Interviewer: How does a small protein grip a surface where greasy leucines and polar threonines lie among charged side chains? That is the problem at this site on a bacterial CopY family transcriptional regulator.

The target sequence: MARKSRLETYGSPLGPLEQEIMEFLWSSGASSGRDVFSGIKSGRDIALTTVLTVLERLAKKGLVRKEKGGGLIAFSPALSRDEFARSVSEDVFKGILGISASGLCASFVDALAASSPDELERLSELIESKKKELGSGEGKK

The starting 82-residue minibinder: MSREELRELAREHGRYFARQMERNGYDDDDIDIVRTAIEYIGEFDRDDLIDQLTAFLKIAEERGDEELAEAIREALDEIRRQ

Structure prediction before any mutation:
């Protein structure tokens, strides 16, 4: 089966199970592997050790922190949901800007117009604000 | 058998299975499932151990590894009797 694109999964570098686990952790906070296994939908179709293996990999990626206490290992998000989304968005945009800034802008505006036309006006306002910030050039203290 | 004794028995089995999988050239993803189970075995109850051994058995059977599959079945029978 073909691998899902990152754009389809909200531009995330995470696979489906990784994303489900991270969503659980962002909602629940520090949790044992069993809590995660019991709390996700995919846990009914997979083994506990599969969930633990993915948690270990997420920890190696720096997205999850492991803490051992009282003979149990607890997992918590290393980044908030918003911090993660921002990091992913910045990396994606930076990469595409390096290939073609004009192509990125055209595609983004077309996509936004098709799905959220009201956001075009907000985008225009953000662009104008940034242009004024850059063009004003007032000395920063 | 105490919980600690059951877990220690399962840990010895798991180490054996992981070593056989390494020697027989299994994919790292499959071996990591076994290694992770060993790492977290202190959090497992008997039903968890049965579930994990069943998953290991499927891996060995899909590969046609009759020797390992039989060893896993023996471990399953032993754990189920506890």
């Amino acid at each position: 089966m073909a691998r899902k694109s990152r754009l389809e999964t909200y531009g995330s570098p995470l696979g489906p199970l990784e994303q489900e686990i991270m969503e659980f952790l962002w909602s629940s906070g520090a949790s044992s592997g069993r809590d995660v296994f019991s709390g996700i939908k995919s846990g009914r179709d997979i083994a506990l050790t599969t969930v633990l293996t993915v948690l270990e990999r997420l920890a190696k990626k720096g997205l999850v922190r492991k803490e051992k206490g009282g003979g149990l290992i607890a997992f918590s998000p290393a980044l908030s949901r918003d911090e993660f989304a921002r990091s992913v968005s910045e990396d994606v945009f930076k990469g595409i800007l390096g290939i073609s800034a004009s192509g990125l802008c055209a595609s983004f505006v077309d996509a936004l117009a098709a799905s959220s036309p009201d956001e075009l006006e907000r985008l225009s306002e953000l662009i104008e604000s940034k242009k004024k910030e850059l063009g004003s050039g007032e000395g920063k203290k | 058998m105490s919980r600690e004794e059951l877990r220690e028995l399962a840990r010895e089995h798991g180490r054996y299975f992981a070593r056989q999988m390494e020697r027989n050239g299994y994919d790292d993803d499959d071996i990591d499932i076994v290694r992770t189970a060993i790492e977290y075995i202190g959090e497992f109850d008997r039903d968890d151990l049965i579930d994990q051994l069943t998953a290991f058995l499927k891996i060995a059977e899909e590969r046609g590894d009759e020797e390992l599959a039989e060893a896993i079945r023996e471990a399953l029978d032993e754990i189920r009797r506890q």

Designer: All structures and outcomes here come from computation, so any comparison of affinity is a prediction and not a measurement. The binder lays its second helix across the target's Thr49, Leu52 and Thr53. On the flanks, binder Asp29 and Asp32 pair with target Arg57, and binder Asp48 with target Arg34.

Interviewer: Gain, loss or no change from Thr36→Ser/Gln52→His?

Designer: A predicted loss. In helix 2, Thr36 packs against target Thr49, Leu52 and Thr53 and hydrogen-bonds to Thr53. In helix 3, Gln52 hydrogen-bonds to target Thr49. Serine lacks threonine's methyl and histidine is stiffer than glutamine, so either could be responsible. The variant has no reliable placement on the target.

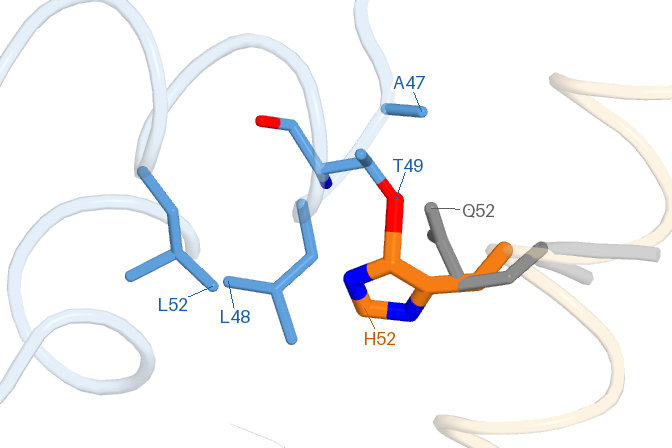
Gln52→His beside target Ala47, Leu48, Thr49 and Leu52, with the old side chain gray, the new one orange and target residues blue. These views use one predicted model apiece and draw its polar contacts as dashes; some don't hold up in repeat predictions, and the text doesn't count them.

Interviewer: Does Asp77→Glu weaken the interaction?

Designer: No, the modelled interaction is essentially unaffected. Neither acid at this helix 4 position makes lasting contact with the target. The starting design remains the running best.

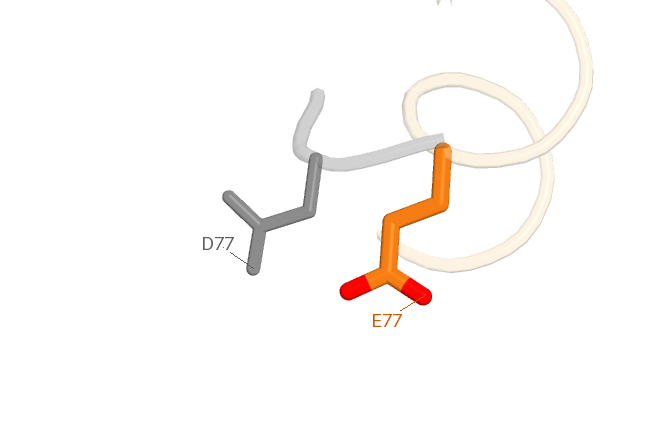
Asp77→Glu, with no target residue near enough to draw.

Interviewer: If we make Tyr40→Met, do we lose affinity?

Designer: Yes, predicted affinity falls. Tyr40, in helix 2, rests against target Leu52, Glu56, Ile73 and Phe75 and hydrogen-bonds to Glu56. Methionine offers neither a flat ring nor a hydroxyl, which may be why its binding geometry is uncertain.

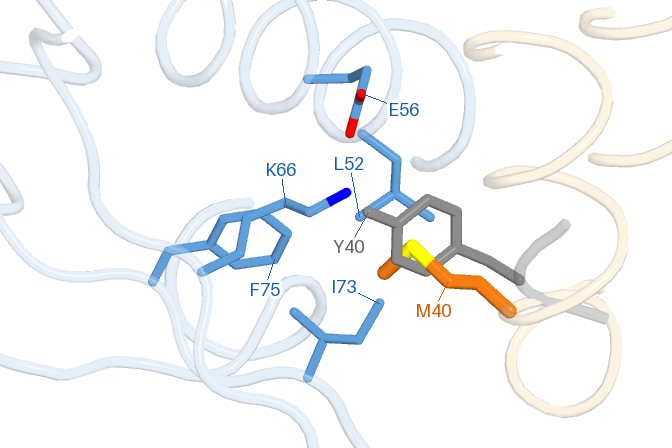
Tyr40→Met among target Leu52, Glu56, Lys66, Ile73 and Phe75.

Interviewer: How does Tyr40→Val bind compared with the running best?

Designer: More weakly, by prediction, and again without a dependable pose. Valine is short and cannot bond to target Glu56. Together, these two steps suggest that greasiness alone cannot replace tyrosine.

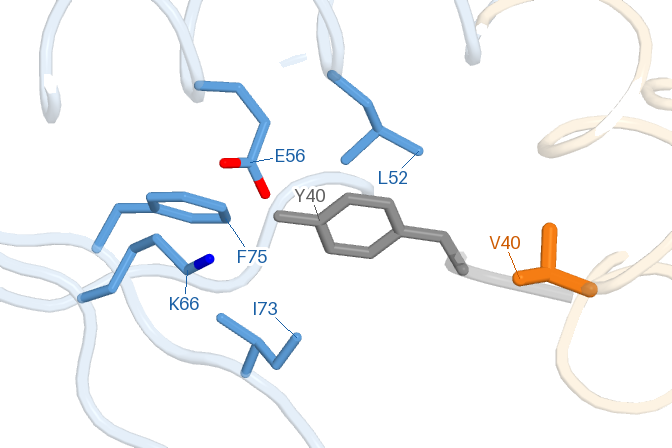
Tyr40→Val overlaid on the earlier pose, near target Leu52, Glu56, Ile73 and Phe75.

Interviewer: What impact does Glu43→Met have on binding?

Designer: Negative, the prediction says. Glu43, at the end of helix 2, lies against target Leu72 and shares a backbone-mediated hydrogen bond with target Arg34. Methionine has similar length but no carboxylate, so polarity may matter. Its own contacts are unresolved.

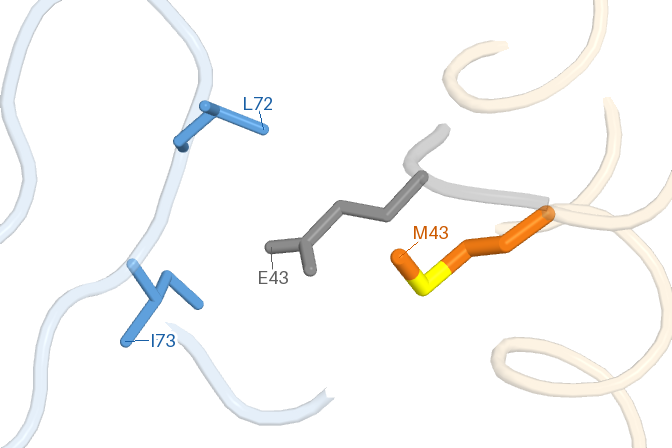
Glu43→Met overlaid on the earlier pose, beside target Leu72 and Ile73.

Interviewer: Rate Glu43→Phe: helps, hurts or neutral?

Designer: It is predicted to hurt. A ring might seem a good partner for target Leu72, but no convincing arrangement emerges. Like methionine, it gives up glutamate's charge.

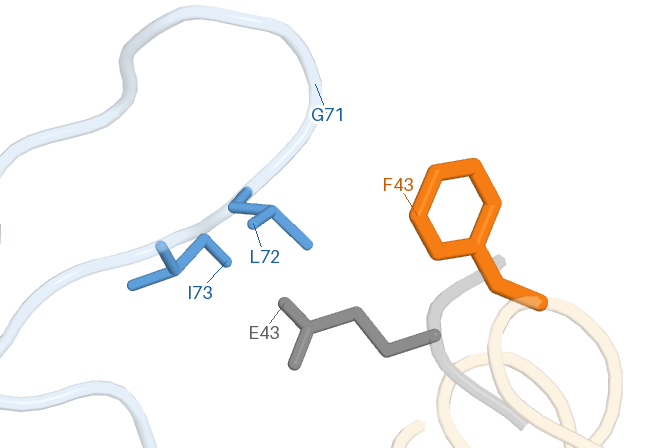
Glu43→Phe overlaid on the earlier pose, beside target Gly71, Leu72 and Ile73.

Interviewer: Is Asp27→Ser/Glu39→Lys a gain, a loss or no change?

Designer: A computed gain, and it becomes the running best. Loop position 27 has no stable target contact before or after. Glu39, in helix 2, has none either, but Lys39 packs against target Glu56 and forms a salt bridge with it, despite the like charge of target Lys66 nearby. That bridge is a plausible cause, though the two mutations are never separated.

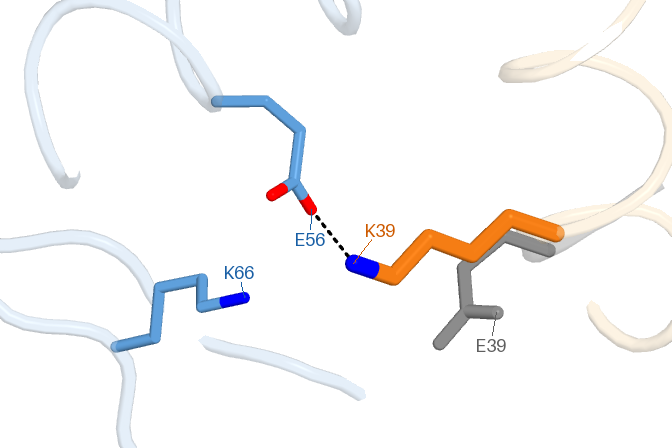
Glu39→Lys with target Glu56 and Lys66.

Interviewer: Does Lys58→Tyr weaken the interaction?

Designer: Yes, the prediction has it weakening sharply, with no trustworthy pose. Lys58, in helix 3, has no persistent partner on the target, so the contacts don't explain this.

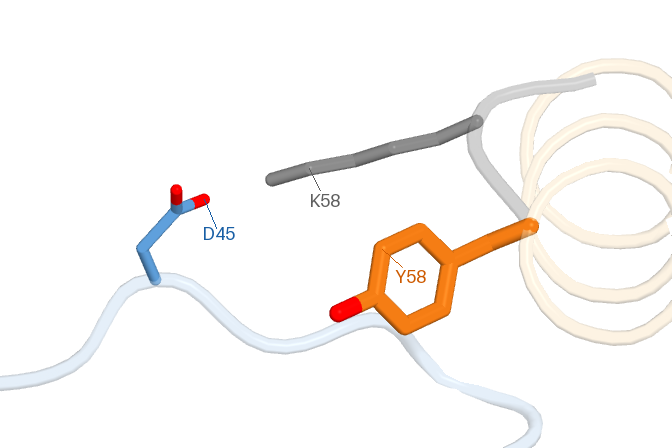
Lys58→Tyr with target Asp45.

Interviewer: Do we lose affinity with Glu43→Ala?

Designer: Yes, predicted affinity falls steeply. In the running best, Glu43 touches target Leu72 and hydrogen-bonds to the backbone of target Ile73. Alanine's placement is uncertain, but a methyl cannot accept that bond. All three single replacements remove the carboxylate, suggesting it is the important part.

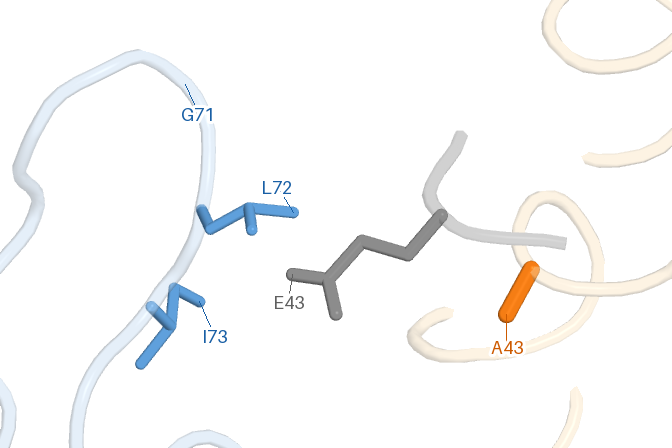
Glu43→Ala overlaid on the earlier pose, beside target Gly71, Leu72 and Ile73.

Interviewer: Describe how Tyr40→Met/Phe44→Met binds compared with the running best.

Designer: Far more weakly, as modelled, and without a settled position. Besides losing Tyr40's ring and hydroxyl, it loses Phe44, a loop residue that covers target Leu48 and Leu52. Flexible chains probably replace rigid rings poorly, but Tyr40→Met is already harmful alone, so the share due to position 44 is unknown.

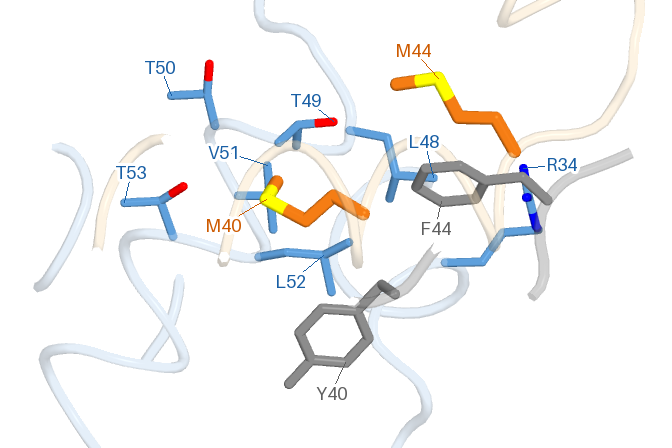
Tyr40→Met/Phe44→Met overlaid on the earlier pose, near target Arg34, Leu48, Thr49, Leu52 and Thr53.

Interviewer: How would you describe the impact of Phe44→Tyr?

Designer: Negative in the prediction. Phenylalanine meets target Leu48 and Leu52 with pure hydrocarbon. An added hydroxyl could crowd that spot or be buried without a partner, though the variant's pose is too doubtful to tell.

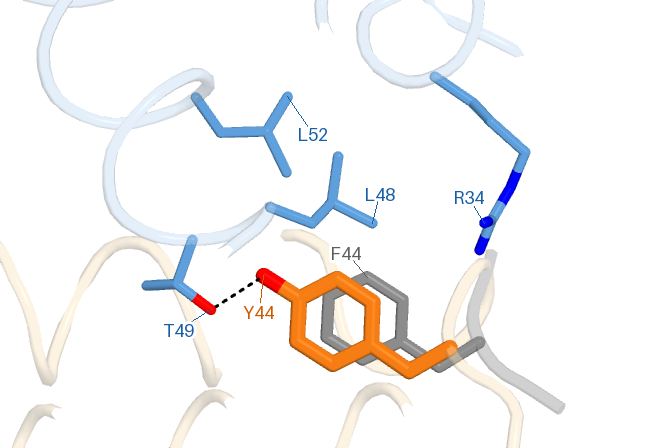
Phe44→Tyr among target Arg34, Leu48, Thr49 and Leu52.

Interviewer: Does Glu43→Leu/Asp48→Tyr help, hurt or do neither?

Designer: It is expected to hurt badly, and no clear binding mode appears. Leucine cannot make Glu43's bond to the target's Ile73 backbone, and tyrosine cannot make the salt bridge from helix 3's Asp48 to target Arg34. Either loss could contribute.

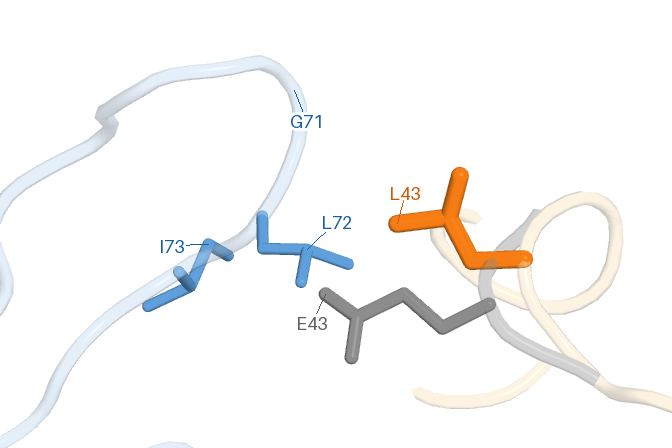
Glu43→Leu overlaid on the earlier pose, beside target Gly71, Leu72 and Ile73.

Interviewer: Gain, loss or no change from Thr54→Lys?

Designer: A predicted gain, so Lys54 joins Ser27 and Lys39 in the running best. Neither residue at this helix 3 position holds on to the target, so contacts offer no explanation. Lysine does generally favor helices more than threonine, but a role for that here is conjecture.

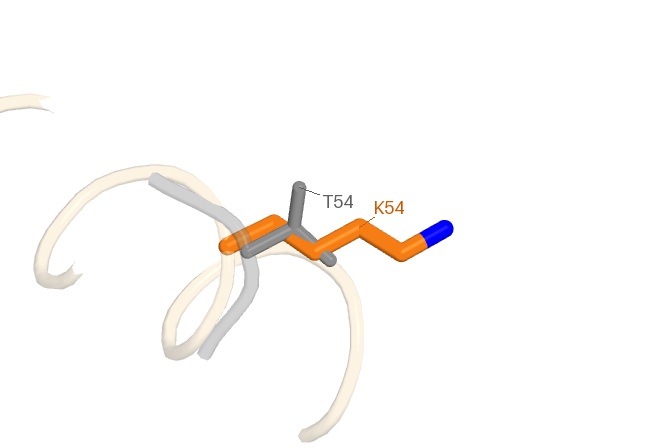
Thr54→Lys, with no target residue within drawing range.

Interviewer: Does Gln52→Ser weaken the interaction?

Designer: No, the computed interaction tightens greatly, and Ser52 is carried forward. In the running best, Gln52 only grazes target Thr49, and serine just brushes target Ala47 and Thr49. The new contacts appear elsewhere: backbone-mediated hydrogen bonds join binder Ile33 and Ala37 to target Thr49, and binder Glu43 to target Arg34. I infer that the smaller side chain lets helix 2 seat better, which would also fit the loss in the variant with bulky His52.

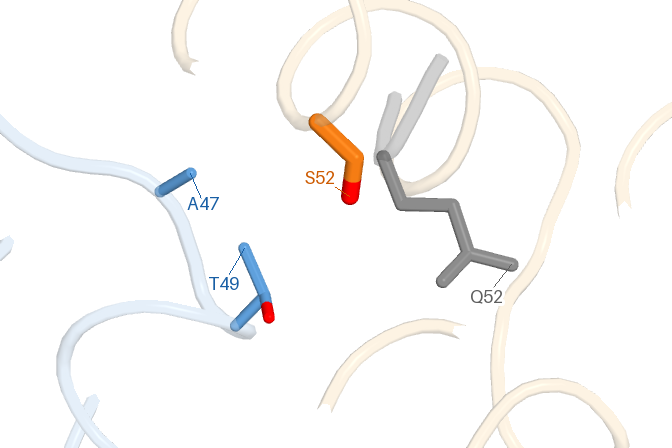
Gln52→Ser beside target Ala47 and Thr49.

Interviewer: If we make Leu49→Ile, do we lose affinity?

Designer: No, predicted affinity is kept. Binder position 49, in helix 3, has no regular target contact with either isomer. Leucine stays.

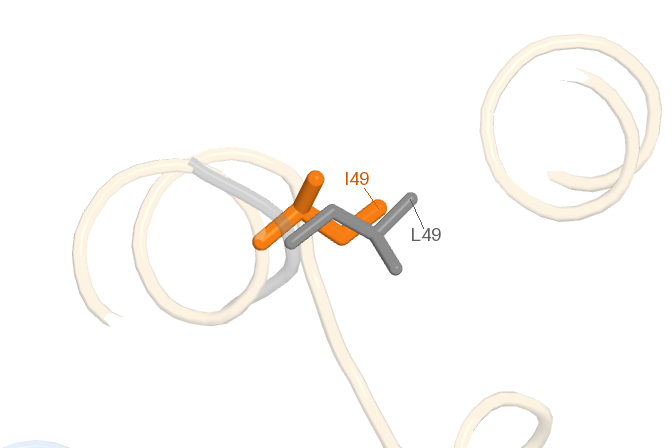
Leu49→Ile, with no target residue close enough to show.

Interviewer: How does Gly14→Ala/Arg46→Lys bind against the running best?

Designer: About equally, by prediction, so it is not adopted. One mutation adds a methyl in helix 1, the other keeps a positive charge in helix 3, and neither position engages the target consistently, before or after.

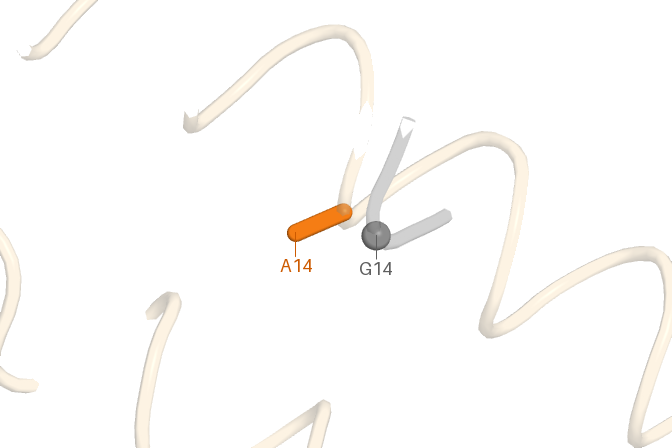
Gly14→Ala, with no target residue nearby to draw.

Interviewer: And the impact of Asp77→Ala?

Designer: Negligible, the prediction says, so Asp77 stays. Alanine also makes no lasting target contact. With glutamate tolerated too, neither length nor charge seems important here.

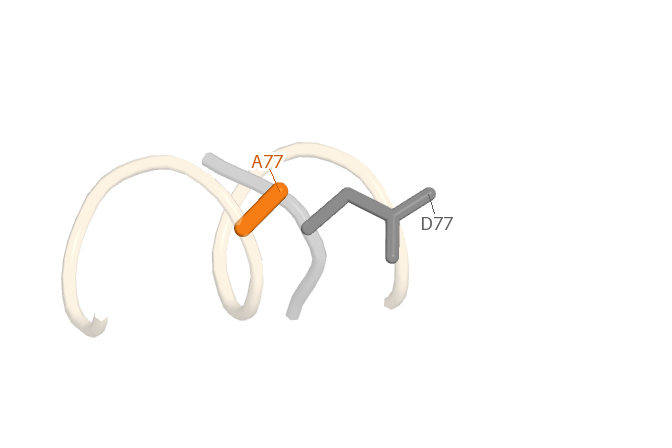
Asp77→Ala, with no target residue in range.

Interviewer: Which design is best overall?

Designer: The one carrying Asp27→Ser/Glu39→Lys/Gln52→Ser/Thr54→Lys. It is predicted to bind far better than the start, with a confidently modelled interface.

Its sequence: MSREELRELAREHGRYFARQMERNGYSDDDIDIVRTAIKYIGEFDRDDLIDSLKAFLKIAEERGDEELAEAIREALDEIRRQ

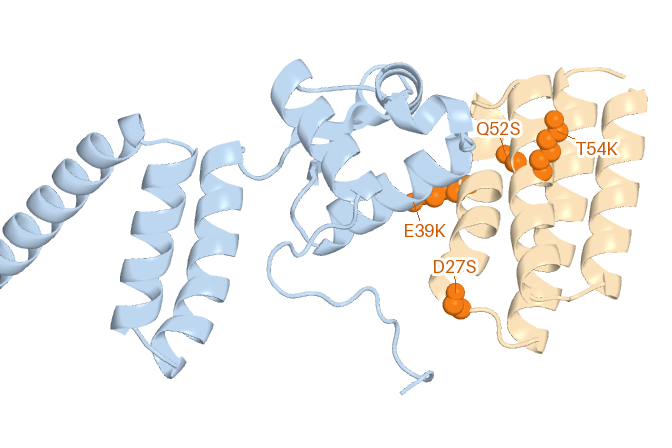
The final complex, with the target pale blue, the binder pale orange and side chains that differ from the start as orange spheres.

Interviewer: So what does this target want from a binder?

Designer: The predictions favor a helix seated against the target's Thr49, Leu52 and Thr53, using binder Ile33, Thr36 and Ala37, with a small serine nearby at binder position 52. They favor two rings: Tyr40 to cover the target's Leu52, Ile73 and Phe75 while bonding to its Glu56, and Phe44 against its Leu48 and Leu52.

Around that core, the best model matches charges: binder Asp29 and Asp32 to target Arg57, binder Lys39 to target Glu56, and binder Asp48 to target Arg34. Binder position 43 prefers glutamate, beside target Leu72. Lysine is also favored at binder position 54, for reasons the contacts don't reveal.

In the binder, the predictions argue against nonpolar replacements for Glu43, methionine or valine for Tyr40, a hydroxyl on Phe44, and tyrosine for Lys58.